# Side-chain substitutions in a minibinder against a PAS domain-containing protein

Target, a PAS domain-containing protein from Methanoregulaceae: MKIICSFCNTVISPGRSAEDQVSHGVCKYCYTRILTEYGFNLKKFLNMLEAPVFLVDEDVNIIAANSLALAAVNKPIEETTGHICGDVLECINAFLPEGCGKTPNCPDCTIRTSVNETYKTGTQTNRRPTDIIRKNGESEETARLLVSTRKDGSVVLLTLEFCAGV

Starting 64-residue minibinder: SKRHMRKLRQILIEKYERLFLQALKEKNGENSEEVKVSPHLKKMIRDDVESMTDEEVEEILFGN

A model of the two together, with the target as the first chain:
């Protein structure tokens, strides 16, 4: 198959015969040029979002977090990435032996069900109210949240707005 | 962790595909029926990202 660059029309692969079908690709020069011109940075993208946002997988494990999210949970990035959402929020169910996602209460968790819905269907969820019970030192407190989810390829953007809290 | 870095690489692959799709749309106009990321380009992106060190991936995604 003959391959021609979509941006500069140079021949990338001549094919095996003159009658081969033509396909399009990107030559090495245009590849580098386009990446340089269009630039991408996940940290900058997440921090342009003006709410606490976590990037999560389908099981609600934290992949990345913006600065507002880190401030909202009062944890450094190292204590969030690679951890399940319940551990990061200090949800009371995360302290049970089964752990976050596996307790009898977790099938009804608004955060987990919203993430799963968005991941499976591609539909977003917008500001769903929920209460979670968190450990606060030796006591427990109720945190009121608005949960939004949006699919981003193979992951989910999880926005958590903390209501009436400190 | 190896699982975390695999997810970061997948994110980078997906973002590169979106960047090239945007560039192709700008070149061909938004009305072009054939604006797609070709199999050749998808393979090129995947090979590039998978050849990167973990530090290179992190610098692209999180560097200042």
């Amino acid at each position: 198959m003959k391959i021609i660059c979509s941006f500069c029309n140079t021949v990338i692969s001549p094919g095996r015969s003159a009658e081969d079908q033509v396909s399009h690709g990107v030559c090495k020069y245009c590849y580098t040029r386009i990446l340089t011109e269009y630039g991408f940075n996940l940290k900058k993208f997440l921090n342009m979002l003006e709410a606490p946002v976590f990037l999560v997988d389908e099981d609600v494990n934290i992949i990345a977090a913006n600065s507002l999210a880190l401030a909202a949970v009062n944890k450094p990035i190292e204590e969030t990435t690679g951890h399940i959402c319940g551990d990061v929020l200090e949800c009371i169910n995360a302290f049970l032996p089964e752990g976050c996602g596996k307790t009898p209460n977790c099938p009804d968790c608004t955060i987990r069900t919203s993430v799963n819905e968005t991941y499976k269907t591609g539909t977003q969820t917008n500001r769903r109210p929920t209460d979670i019970i968190r450990k606060n030192g030796e006591s427990e407190e109720t945190a009121r949240l608005l949960v939004s989810t949006r699919k981003d390829g193979s992951v989910v953007l999880l926005t958590l707005e903390f209501c009436a809290g400190v | 962790s190896k699982r975390h870095m695999r997810k970061l690489r997948q994110i980078l692959i997906e973002k590169y595909e979106r960047l090239f799709l945007q560039a192709l749309k700008e070149k061909n106009g938004e009305n072009s029926e054939e604006v797609k990321v070709s199999p050749h380009l998808k393979k090129m992106i995947r090979d590039d990202v998978e050849s990167m060190t973990d530090e290179e991936v992190e610098e692209i995604l999180f560097g200042n």

The binder's first helix lay across hydrophobic target residues, including F7, Y31, I34, L35 and Y38, and reached the acidic D57, D59 and D152. Its second helix met the target around V26 and Y31, and its third at F40 to K43.

All structures and outcomes described here were predicted by computation, and none was measured. Each step altered the binder and was compared with the parent sequence, the best design up to that point.

## E14D/L19R

E14D/L19R left predicted affinity essentially unchanged. The shorter D14 preserved the hydrogen bonds to target S154. R19 reached target I34 and F40 as well as Y38, but neighbouring binder residues lost contacts with Y38, possibly cancelling any gain. The parent sequence was retained.

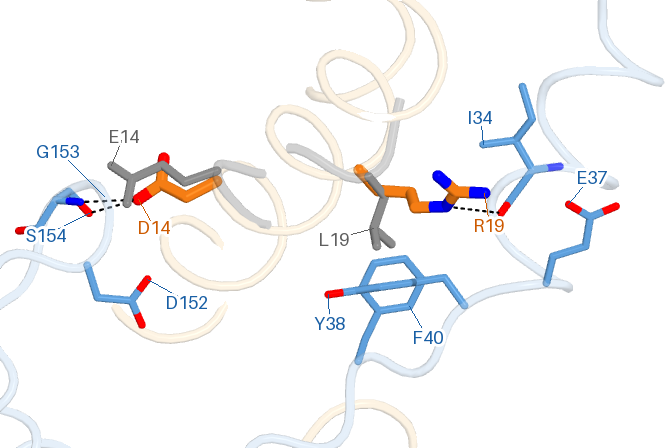
L19R and E14D near target Y38, F40 and S154, with old side chains gray, new ones orange and target residues blue. Only one of the repeated predictions is pictured each time, with dashes for its possible hydrogen bonds; the description keeps to bonds found in a majority of the models.

## K15H/L24I

K15H/L24I was expected neither to help nor to hurt, and was not adopted. H15 stayed against target F40 but lacked the lysine's salt bridge to target D152, suggesting that this bridge was dispensable. I24, like the leucine, touched target F7.

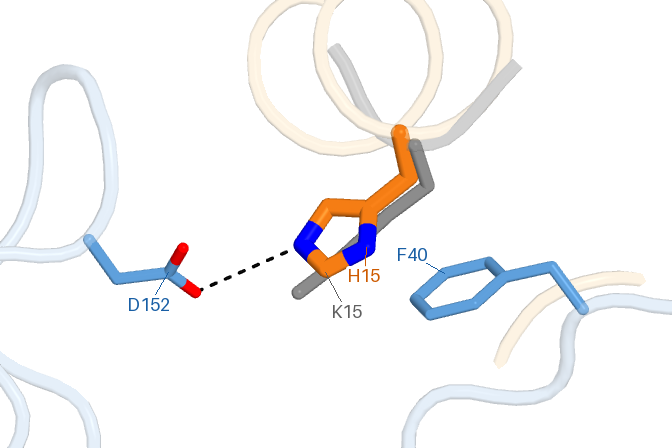
K15H beside target F40 and D152.

## K15Y/Y16R

Predicted affinity rose with K15Y/Y16R, which became the parent sequence. Y15 gave up the salt bridge to target D152 and set an aromatic ring against target F40. R16 maintained contact with target L35 and added a hydrogen bond to target Y31. Either change could explain the gain.

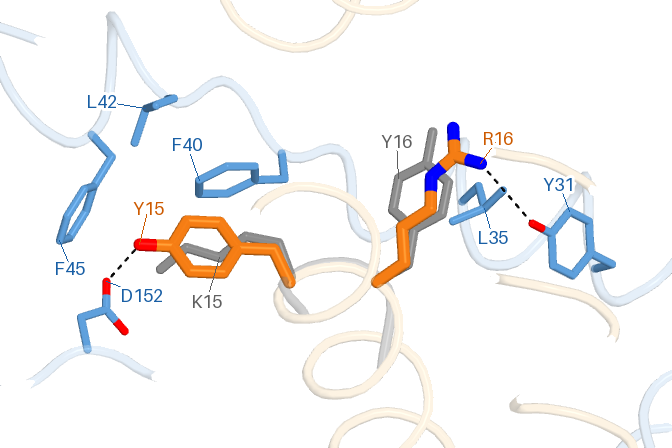
K15Y and Y16R with target Y31, L35, F40 and D152.

## K27S/F62L

K27S/F62L was expected to hurt and was discarded. Binder F62 had rested against target L42, K43 and A64, whereas the smaller leucine only grazed that region. S27 still met target F7 but no longer S6. Reduced packing at either site may have been responsible.

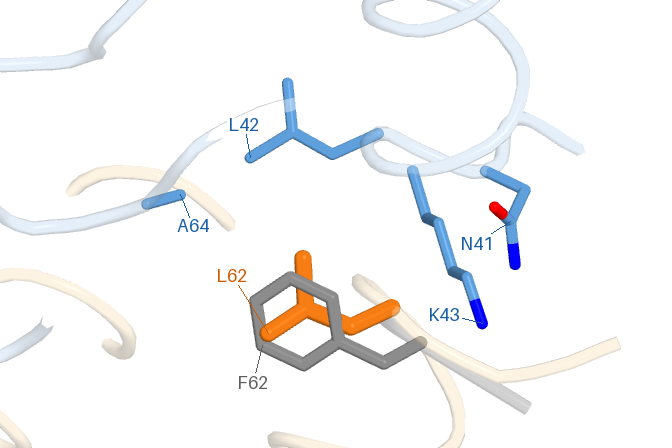
F62L near target L42, K43 and A64.

## I45A/F62N

I45A/F62N lowered predicted affinity sharply, so the parent sequence stood. A45 scarcely reached target Y31, which the isoleucine had covered. The polar N62 formed a backbone hydrogen bond to target N41 but lost the ring's packing. Removing hydrophobic bulk from both sites probably accounted for the drop.

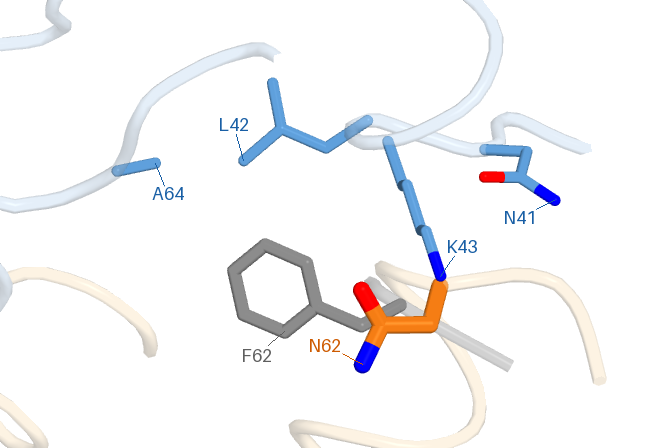
F62N with target N41, L42, K43 and A64.

## H40Q/L61Y

With H40Q/L61Y, predicted affinity was lower, and neither substitution was kept. Q40 traded packing against target I3, I12 and G25 for a hydrogen bond to the target's V26 backbone. Y61 still touched target L42 but lost contact with target F40 and the backbone hydrogen bonds to target N41, L42 and K43, perhaps because its larger ring displaced the chain.

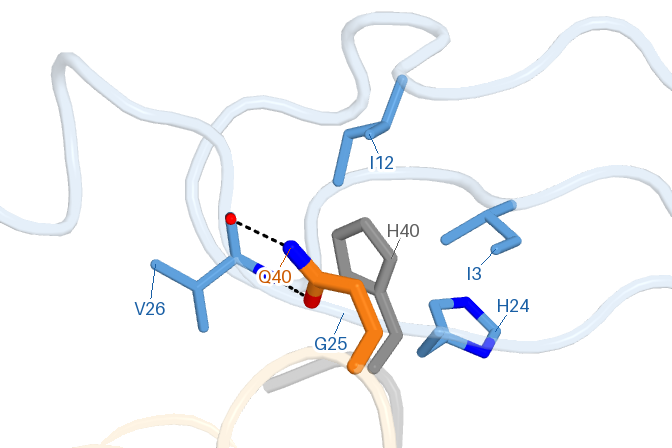
H40Q near target I3, I12, G25 and V26.

## E14K/R16Q

E14K/R16Q was expected to weaken binding and was set aside. K14 made no lasting contact, whereas the glutamate had hydrogen-bonded to the side chain and backbone of target S154. Q16 remained against target L35 without bonding to target Y31. Both substitutions thus removed polar contacts, a plausible cause.

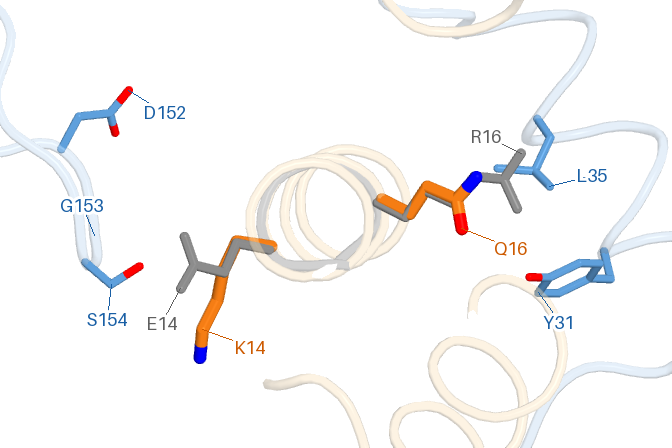
R16Q and E14K with target Y31, L35 and S154.

## D48E/L61A

D48E/L61A also gave lower predicted affinity and was dropped. E48 reproduced the aspartate's contacts with target Y31. A61 retained backbone hydrogen bonds to target L42 and K43, but lost the bond to N41 and the leucine's packing against F40 and L42. The pairing left the cause uncertain.

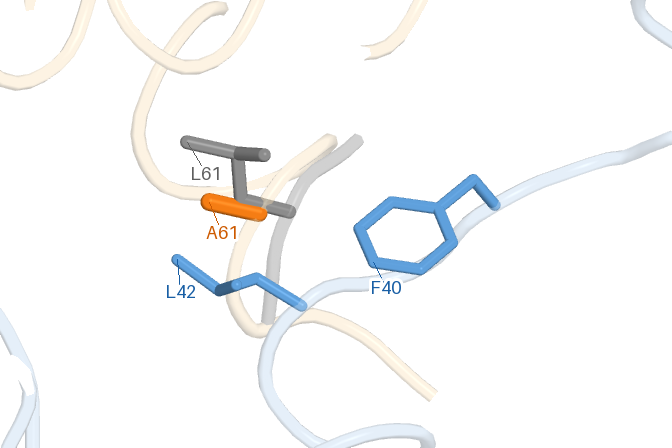
L61A beside target F40 and L42.

## L24D/L61A

For L24D/L61A, predicted affinity was about the same, and the parent sequence remained. D24 still touched target F7. This time A61 contacted target L42 while keeping its backbone bonds to L42 and K43. Alanine was therefore tolerable in some contexts, and the preceding loss could not simply be assigned to it.

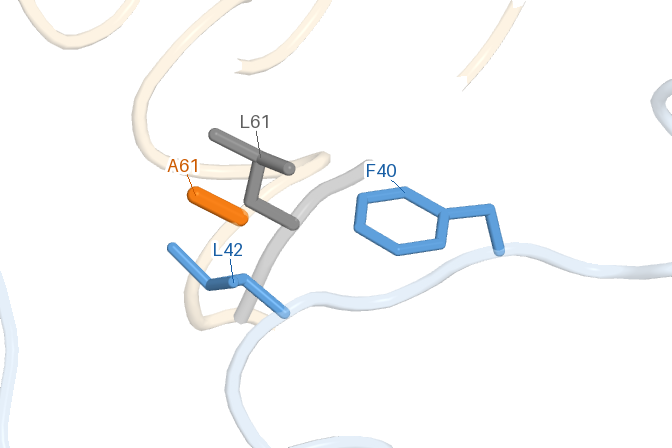
L61A with target F40 and L42.

## L19Y/F62S

L19Y/F62S was expected to hurt and was not carried forward. Y19 added contact with target I34 and hydrogen bonds to the target backbone at Y38 and G39. S62, however, lost the packing against target L42, K43 and A64. Every replacement of binder F62 had accompanied a decline, suggesting that its ring mattered, although none was tested alone.

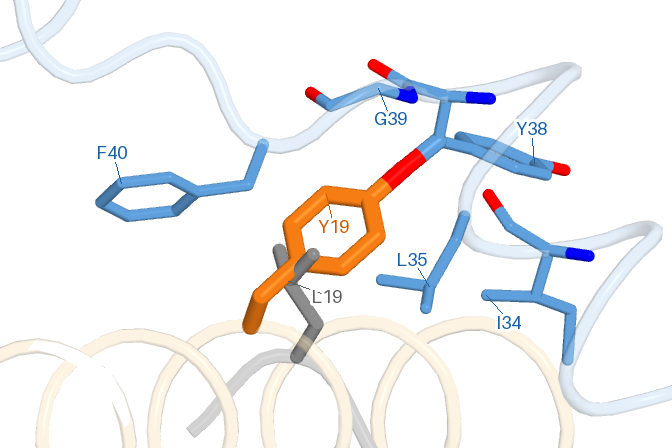
L19Y near target I34, Y38 and G39.

## H4Y/M44Q

H4Y/M44Q was expected to help and became the new parent sequence. Y4 kept the histidine's contacts with target I63 and T81 and added a hydrogen bond to the I63 backbone. Q44 exchanged packing against target K28 and Y31 for a hydrogen bond to the target's V26 backbone. Satisfying these backbone groups may have outweighed losses elsewhere, including binder R16's bond to target Y31.

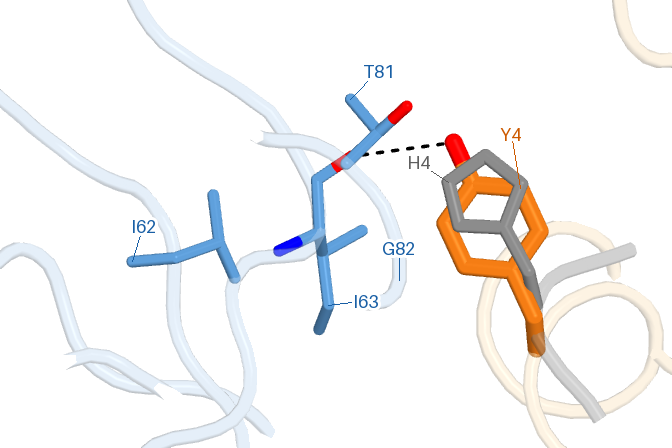
H4Y beside target I63 and T81.

## L19I/E34G

Predicted affinity was higher with L19I/E34G, and both substitutions were carried forward. The branched I19 contacted target L35 and Y38, where leucine had met Y38 and F40. Binder position 34, in a loop, made no stable target contact before or after. A closer hydrophobic fit or an altered loop conformation could have contributed.

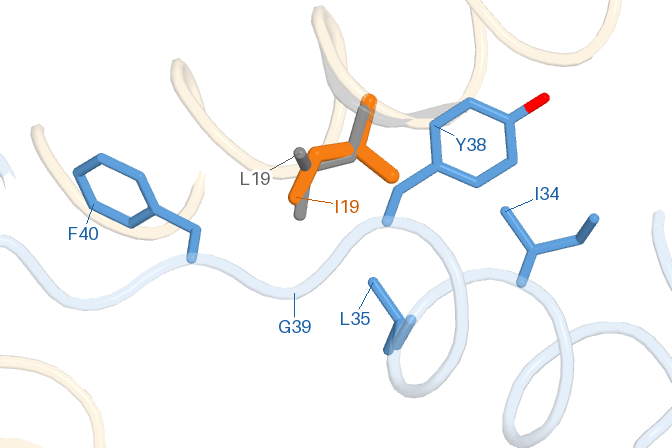
L19I among target L35, Y38 and F40.

## Q44R/L61S

Q44R/L61S reduced predicted affinity, leaving the parent sequence in place. R44 preserved the bond to the target's V26 backbone and added contact with target Y31. S61 kept its backbone hydrogen bonds but lost contact with target L42, while binder F62 lost target K43. Looser packing of the third helix was a possible cause.

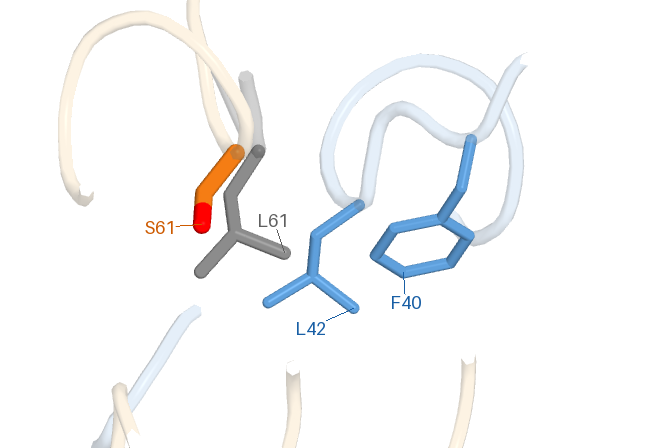
L61S near target F40 and L42.

## I11M/R18Y

I11M/R18Y was expected to hurt considerably and was discarded. M11 added target L55 to the isoleucine's contacts with I63 and V155. Y18 lost the salt bridge to target D152 and found no other partner, and binder Y15 lost its hydrogen bond to the same aspartate. Leaving this carboxylate unpaired seemed the likelier cause, though the methionine could not be excluded.

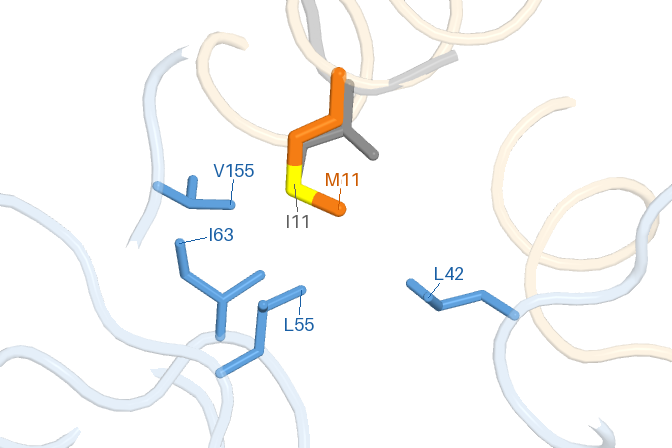
I11M with target L55, I63 and V155.

## E14R/F20L

Predicted affinity was far lower with E14R/F20L, which was not adopted. Binder F20 had spanned target F7, V26, Y31, I34 and L35, but leucine reached only Y31 and I34, probably leaving this hydrophobic patch underfilled. R14 gained a salt bridge to target D152 but, like the lysine earlier, lost the hydrogen bonds to target S154.

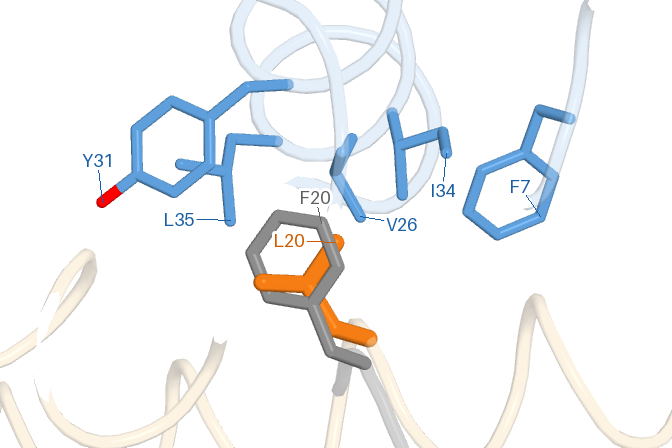
F20L among target F7, V26, Y31, I34 and L35.

## A23P/E50M

A23P/E50M lowered predicted affinity and was set aside. P23 touched target F7, I34 and Y38 just as alanine had, and binder position 50 stayed clear of the target. The contacts explained little, but proline lacks an amide hydrogen and may have distorted the first helix.

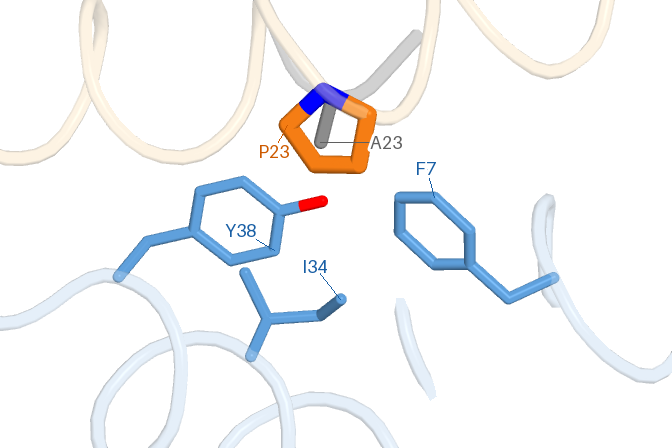
A23P beside target F7, I34 and Y38.

## K7R/I11V

K7R/I11V made no appreciable difference to predicted affinity, so the parent sequence was kept. R7 formed salt bridges with target D57 and E58, where lysine had made only marginal contact with the target. The smaller V11 retained target V155 and exchanged I63 for L55. The two effects may have been small or offsetting.

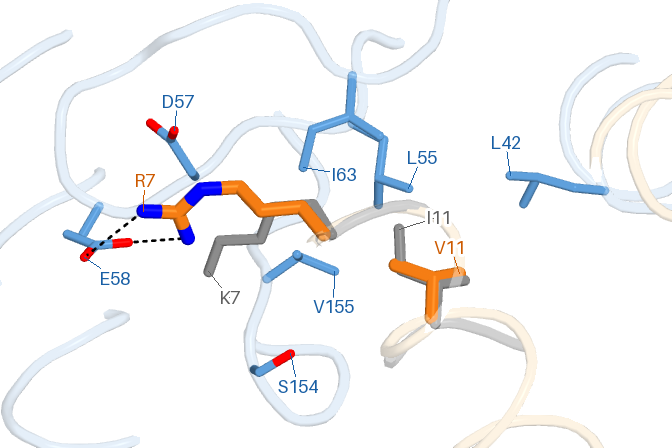
K7R and I11V with target L55, D57, E58, I63 and V155.

## The final design and the requirements of the site

The best design carried H4Y/K15Y/Y16R/L19I/E34G/M44Q. Its interface was modelled with confidence, and its predicted affinity was far higher than at the start.

Final sequence: SKRYMRKLRQILIEYRERIFLQALKEKNGENSEGVKVSPHLKKQIRDDVESMTDEEVEEILFGN

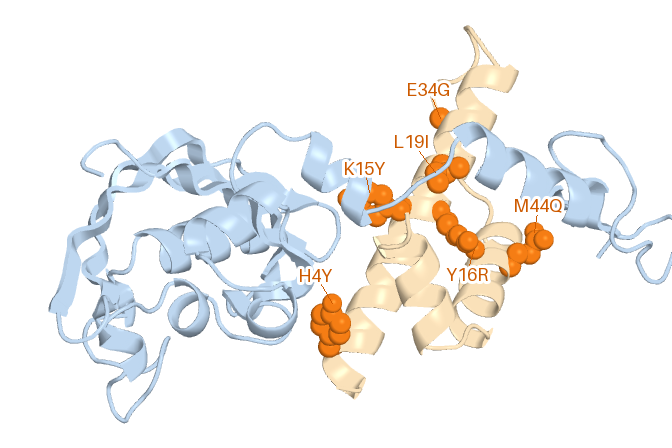
The final complex, with the target pale blue, the binder pale orange and side chains that differ from the start as orange spheres.

Because substitutions came in pairs, preferences at single positions remained inferences. The predictions favored a hydrophobic core built on binder F20, spanning the target patch from F7 to L35, flanked by isoleucine at 19 and alanine at 23. In the third helix they favored phenylalanine at 62, against target L42, K43 and A64, and leucine at 61, whose backbone paired with the target's, although alanine was once tolerated there.

Around this core, the predictions favored an acidic residue at binder position 14 for target S154, R18 for target D152, and Y15 against target F40 and D152. They also favored hydrogen-bonding side chains such as binder Y4, R16 and Q44, directed at target I63, Y31 and V26 respectively. They argued against shrinking binder F20, I45 or F62, placing a positive charge at 14, removing the charge at 18, or introducing proline at 23.